User: The target is a CREG-like beta-barrel domain-containing protein from Pseudoalteromonas, possibly just one domain of it: MRDQALIEAKNQLHSSSVAVLSTHSQTLVGYPFGSTVQFVCNDDNNVYLFISDIAQHAKNLTANSALSLTVFNQTSDDDPQTARLTLVGDATKLTKIQSAPYLNAFVEKYPTAQEYMTLKDFNMWRISIVRARFIAGFGKIFWLEKNEWYTQTQLAQFDSTAD

The starting binder is an 80-residue minibinder: MEVLIAIPVNENYDEYIAKLYIERVSKFLKKHYGLSIFERGDMNLVEVPDEKFDEVLEKLKKVSTDFEKERNEYLRKNGQ

Predicted structure:
Amino acid sequence: MRDQALIEAKNQLHSSSVAVLSTHSQTLVGYPFGSTVQFVCNDDNNVYLFISDIAQHAKNLTANSALSLTVFNQTSDDDPQTARLTLVGDATKLTKIQSAPYLNAFVEKYPTAQEYMTLKDFNMWRISIVRARFIAGFGKIFWLEKNEWYTQTQLAQFDSTAD
Amino acid sequence: MEVLIAIPVNENYDEYIAKLYIERVSKFLKKHYGLSIFERGDMNLVEVPDEKFDEVLEKLKKVSTDFEKERNEYLRKNGQ
């Protein structure tokens, strides 16, 4: 049951294109700021954004890395816009060198990004997952923890880079 | 050498507010750096000397933040 929910949550993430990013507003302190974002996901179980440093959500993440990402399920039975997956995590801006493979994946998923991929104010951001909330069906709500979301190898890598 | 910077517009701005914001940024860039915004597709772009990039980026972040704060204050005062 829980294992199937994890698989379904990851499948929804990999099949989705647009999400709502919630960040801590720096201009209306104490309020969340919601914005729409495109994203890619990778076999490392992280999520990647490509956003301008000047945009409100990027300035918010720079001040406070904590976020949520609400992923809409376009395959919903009765409500095509029902949100079923929420990721809670932290964002880290990548260097241009670190960004290359994820930017290639982003442009492959969103070809119009070729028009802005070379703009110097646009940077890749890695979202590492703290928890995910998945609604698998009526009355079936799962909080998927970090140690479920990541493989043991991936969890070991987090510990070694923390040293 | 020169680099390109986008001037993103808050998706919550209507067309009129977006125009005011771009005009604010344009006047700032022209006055302080002699730079002009140009359009490419749906984007507003500016070419910036590479050695000025970090400075201009920080200033543009501030212009964006100041405009948002001013709009928040306007909306609060006018019954919203």

Where do they meet?

Model: The binder's first strand runs along the target's loop at Leu119, Lys120 and Asp121, while its second helix reaches the target's Ile54, Lys59 and Thr27. All structures and binding outcomes here are computed, not measured.

User: Is Phe53Val/Ser64Phe, in the binder's second helix, tolerated without loss of affinity?

Model: No, predicted affinity falls sharply. Phe53 rests against the target's Lys120, and Ser64 hydrogen-bonds to its Lys59. Valine is shorter and phenylalanine has no hydroxyl, but the variant cannot be placed reliably, so either could be responsible.

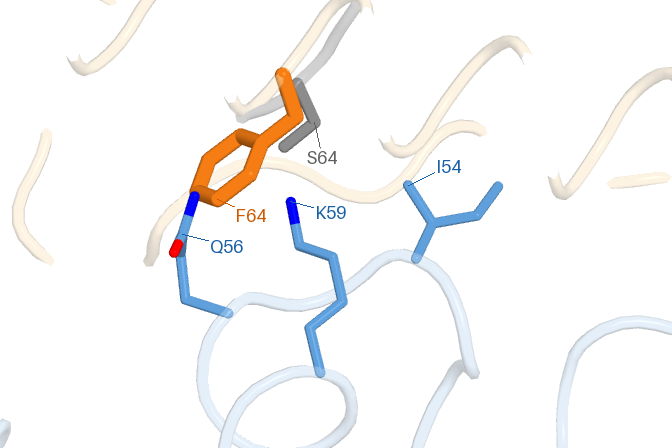
Ser64Phe overlaid on the parent's pose near target Ile54, Gln56 and Lys59, with the old side chain gray, the new orange and target residues blue. Only one of the repeated predictions is pictured each time, with dashes for its possible hydrogen bonds; the discussion ignores those that don't recur across predictions.

User: With Leu4Phe/Leu60Arg, would the complex be more or less stable?

Model: Much less stable, the prediction says, with no dependable binding position. In the parent, these leucines touch the target's Leu119 and Ile54 respectively. A charge beside Ile54 could be costly, though the pair hides each mutation's share.

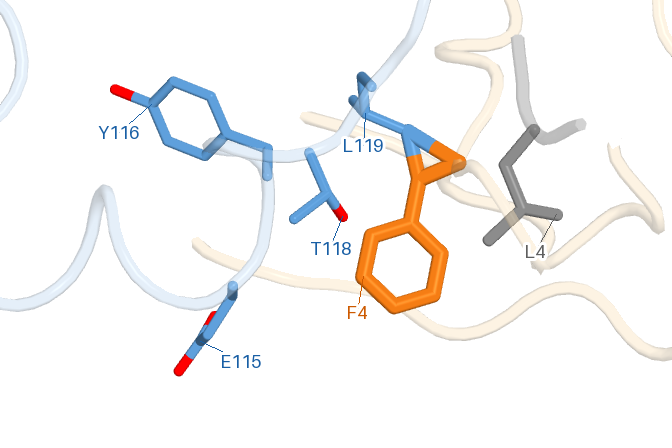
Leu4Phe with target Glu115, Tyr116, Thr118 and Leu119.

User: Does Phe53Tyr/Asp66Glu strengthen binding?

Model: No, modelled binding gets far weaker, and the placement is uncertain. Binder Asp66 has no lasting target contact, so suspicion falls on the hydroxyl added to the ring beside the target's Lys120.

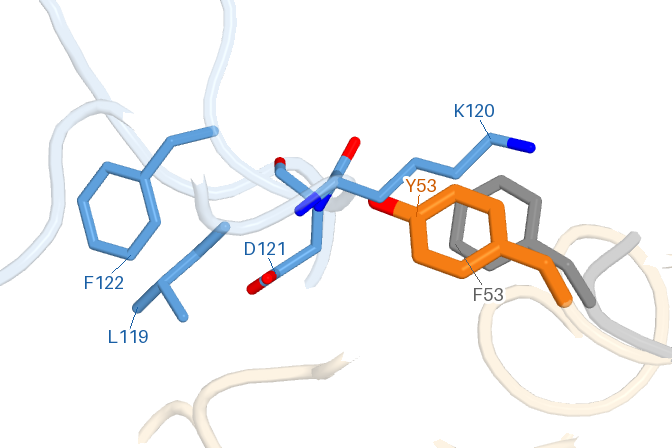
Phe53Tyr overlaid on the parent's pose near target Leu119 through Phe122.

User: Which direction does affinity move with Ile5Val/Leu60Arg?

Model: Steeply downward in the prediction, with no trustworthy pose. Valine trims a side chain that touches the target's Asp121. Arginine again replaces the leucine against target Ile54, suggesting a shared problem without isolating it.

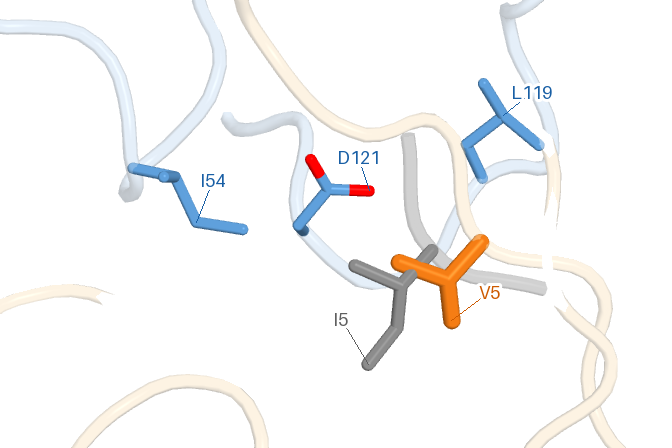
Ile5Val overlaid on the parent's pose near target Ile54, Leu119 and Asp121.

User: Is Ala6His, on the first strand, tolerated?

Model: No, much of the predicted affinity is lost. Histidine keeps alanine's backbone hydrogen bond to the target's Asp121 and adds contact with its Leu119 and Phe122. Elsewhere, binder Glu68 gains a salt bridge to target Lys59, while binder Lys61 loses its backbone hydrogen bond to that residue. The bulky ring may shift how the binder sits.

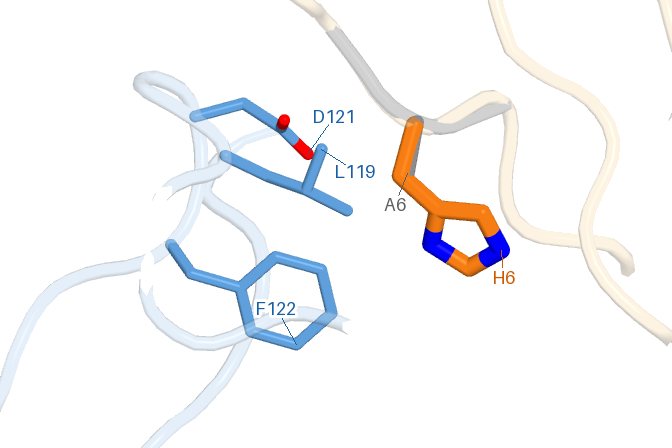
Ala6His with target Leu119, Asp121 and Phe122.

User: Would Phe53Tyr/Glu68Lys make the complex more or less stable?

Model: Far less stable, as computed, and no clear arrangement emerges. Tyrosine reappears beside the target's Lys120, while lysine reverses a charge next to its Thr27 and Gln56. Either could hurt.

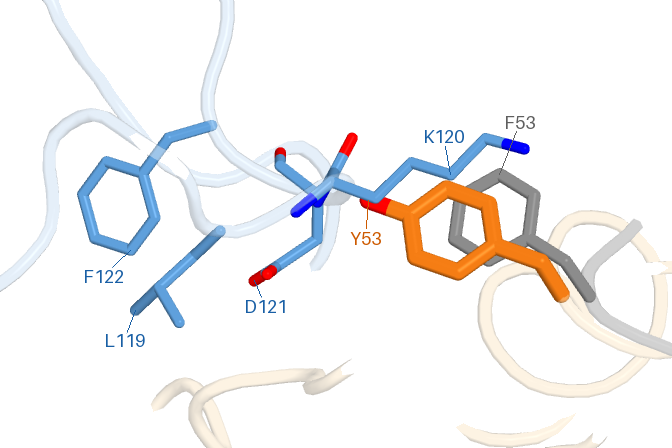
Phe53Tyr overlaid on the parent's pose beside target Lys120 and its neighbours.

User: Does Leu4Gln/Phe53Leu strengthen binding?

Model: No, binding is expected to be much weaker. Glutamine puts a polar group where leucine meets the target's Leu119, and position 53 loses the ring against target Lys120. Both might loosen the grip on this loop, but the pose is too uncertain to tell.

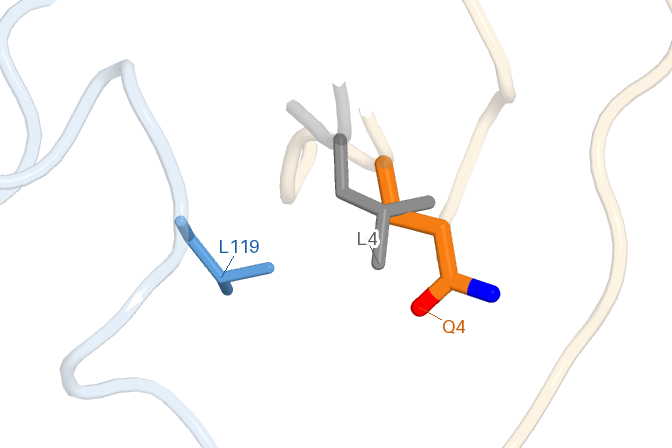
Leu4Gln overlaid on the parent's pose near target Leu119.

User: Where does affinity go with Leu4Tyr/Pro8Val?

Model: Predicted affinity goes far down. Tyr4 preserves the contact with target Leu119 and the backbone pairing with target Lys120. The visible change is in the binder's loop: Pro8 touches the target's Ile54 and Ala55, whereas valine meets its Phe122 instead. Proline's rigidity may help position that loop.

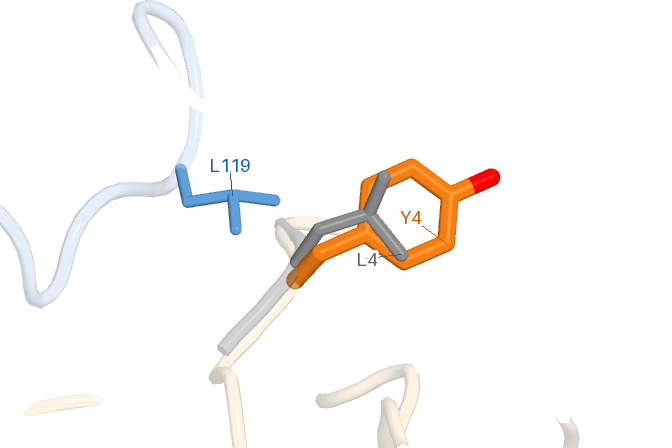
Leu4Tyr with target Leu119.

User: Can the binder take Pro8Asn/Ser64Tyr without losing affinity?

Model: No, the computed loss is large, and the binder finds no convincing placement. Asparagine replaces a nonpolar ring beside the target's Ile54 and Ala55, while tyrosine may be too long to reproduce serine's hydrogen bond to target Lys59.

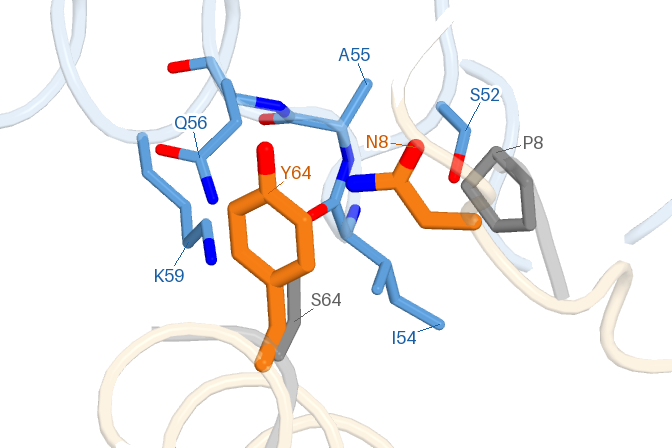
Pro8Asn/Ser64Tyr overlaid on the parent's pose near target Ile54, Ala55 and Lys59.

User: Is the complex more or less stable with Ala6Glu/Lys62Glu?

Model: It is predicted to be much less stable, with its geometry unresolved. Binder Lys62 makes no consistent target contact. Position 6, however, bonds through its backbone to the target's Asp121, so glutamate there could bring both crowding and charge repulsion.

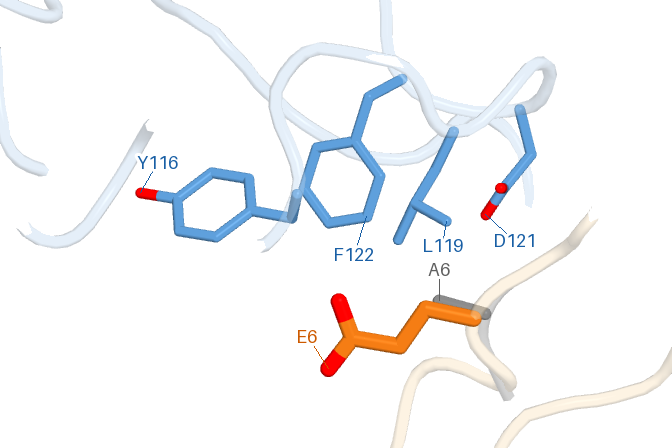
Ala6Glu overlaid on the parent's pose near target Leu119, Asp121 and Phe122.

User: Does Leu45Phe, on the third strand, tighten binding?

Model: No, this mutation alone greatly weakens modelled binding and leaves the pose in doubt. Leu45 lies against the target's Leu119. Phenylalanine is hydrophobic too, so its size or flat shape is the likelier problem.

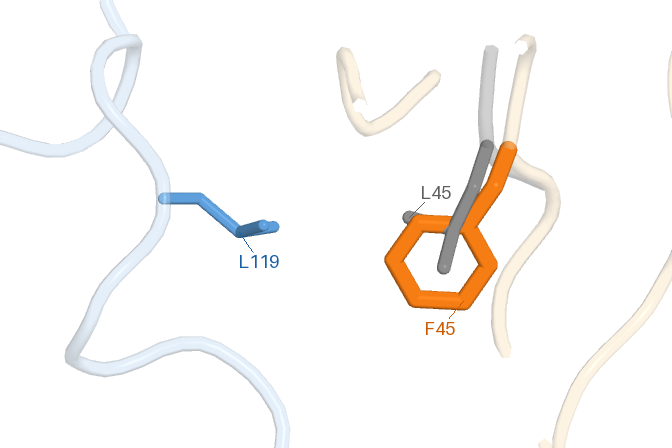
Leu45Phe with target Leu119.

User: Which way does Glu68Asn move affinity?

Model: Sharply downward, by prediction. Glu68 reaches from the second helix to the target's Thr27 and Gln56. Asparagine is shorter and uncharged, and without a reliable complex it is unclear which difference matters.

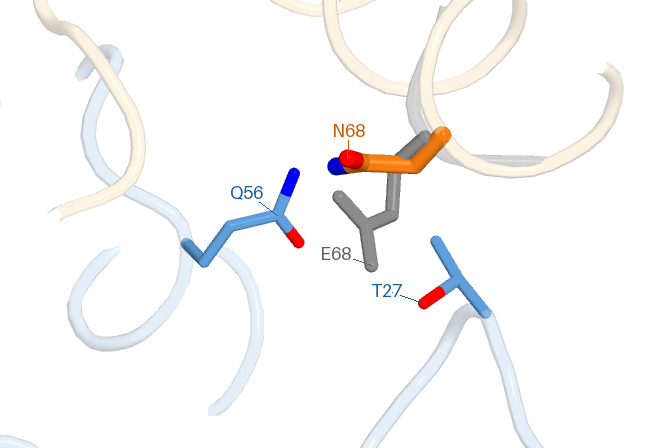
Glu68Asn overlaid on the parent's pose near target Thr27 and Gln56.

User: Is Leu57Pro tolerated?

Model: No, expected affinity drops heavily, and no credible pose remains. Leu57 touches the target's Asp53 and Ile54. Proline has less reach and lacks the backbone hydrogen a helix needs, so it probably distorts the binder's second helix as well.

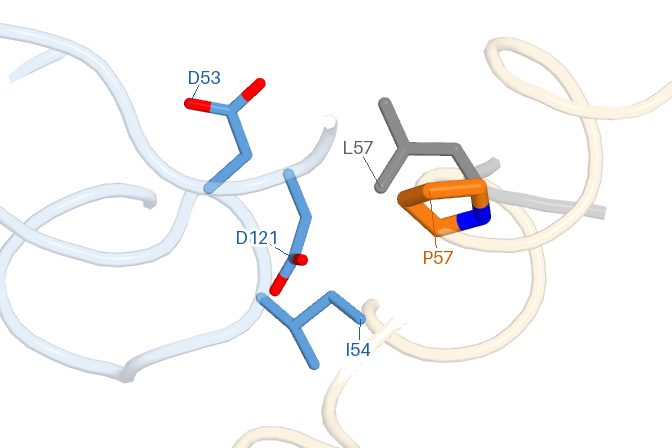
Leu57Pro overlaid on the parent's pose near target Asp53 and Ile54.

User: If Ala6Ser/Asn12Asp went in, would the complex be more or less stable?

Model: More stable in the prediction, so this becomes the parent. Ser6 keeps the backbone hydrogen bond to the target's Asp121 and adds one through its hydroxyl. Asn12 only grazes the target's Phe33 and Gly34, and Asp12 holds no persistent contact. Binder Glu11 also settles against target Thr36. Serine plausibly helps by offering a donor with little bulk, although this step doesn't separate the two mutations.

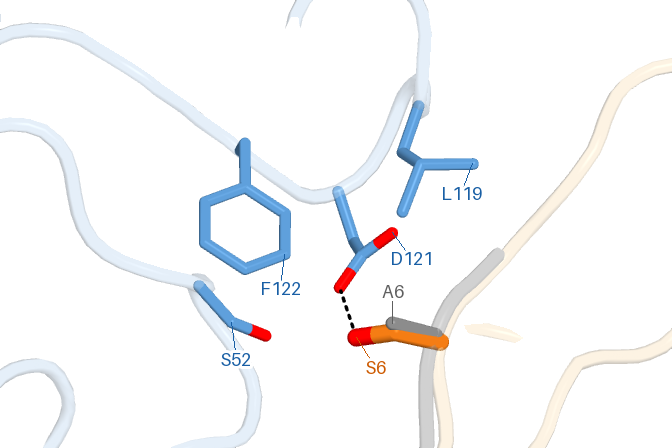
Ala6Ser with target Ser52, Leu119, Asp121 and Phe122.

User: Does Pro8Leu/Glu68His strengthen the new parent's binding?

Model: No, predicted binding is far weaker. His68 still touches the target's Thr27 and Gln56, but position 8 leaves target Ile54 for Ser52 and Phe122. Binder Glu11 also loses its hydrogen bonds and packing with target Thr36, which suggests that the loop moves without its proline.

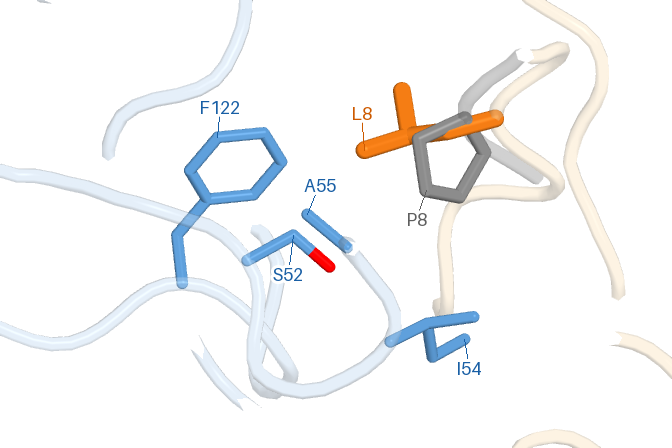
Pro8Leu with target Ser52, Ile54, Ala55 and Phe122.

User: Which direction does affinity move with Asn10Glu, in that loop?

Model: Upward, as modelled, and the mutation is carried forward. Asn10 scarcely reaches the target's Gln56, whereas glutamate lies against it and hydrogen-bonds to its backbone. The extra length probably brings an acceptor within range.

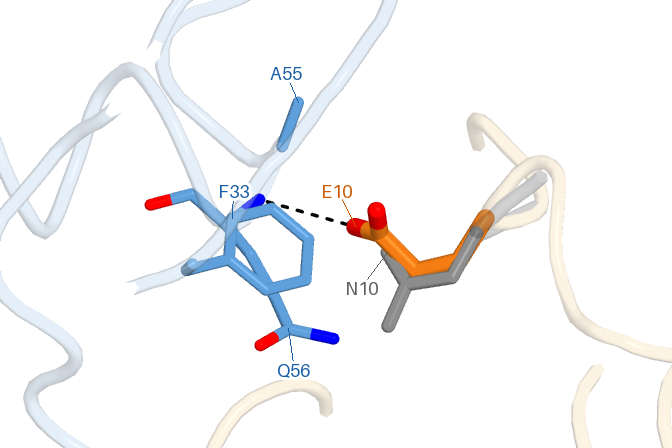
Asn10Glu with target Phe33, Ala55 and Gln56.

User: Is Met43Pro/Lys61Arg tolerated without loss of affinity?

Model: No, predicted affinity declines, so the parent stays. On the third strand, Met43 touches the target's Glu115, while proline meets its Tyr116 instead. Arg61 keeps lysine's contacts with target Ile54 and Lys59, and adds packing and a hydrogen bond to the backbone of target Asp53. Proline may disturb the strand enough to outweigh that, but neither mutation is tested alone.

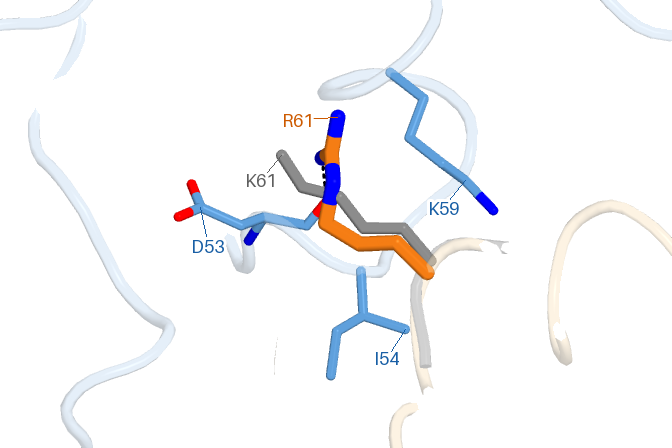
Lys61Arg with target Asp53, Ile54 and Lys59.

User: Which design comes out best overall?

Model: The one carrying Ala6Ser/Asn10Glu/Asn12Asp, with a confidently modelled interface and far better predicted binding than the start: MEVLISIPVEEDYDEYIAKLYIERVSKFLKKHYGLSIFERGDMNLVEVPDEKFDEVLEKLKKVSTDFEKERNEYLRKNGQ

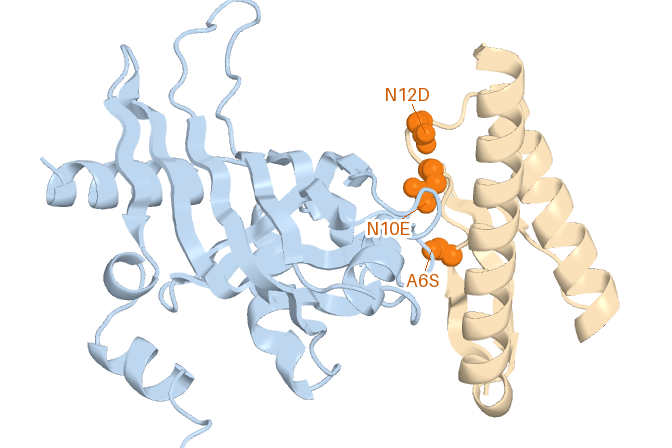
The final complex, with the target pale blue, the binder pale orange and the side chains of Ala6Ser/Asn10Glu/Asn12Asp as orange spheres.

User: What does this target want from a binder?

Model: The predictions favor a first strand paired with the target's loop, with binder Leu4 bonding to target Lys120 and a small hydrogen-bond donor at position 6 facing target Asp121. They favor binder Leu4 and Leu45 against target Leu119, and binder Phe53 and Asp50 as packing and salt-bridge partners for target Lys120.

Around the target's Ile54, they favor the binder's nonpolar Pro8, Leu57 and Leu60. Polar contacts complete the interface: binder Glu10 with target Gln56, Glu11 with target Thr36, Lys61, Ser64 and Thr65 with target Lys59, and Glu68 with target Thr27 and Gln56.

They disfavor histidine at binder position 6, phenylalanine at 45, proline at 57 and asparagine at 68. Replacing Leu4, Pro8, Phe53, Leu60 or Ser64, or putting glutamate at 6, also looks risky, though that evidence comes from paired mutations. Overall, the predictions favor preserving the nonpolar fit and adding hydrogen bonds with little extra bulk.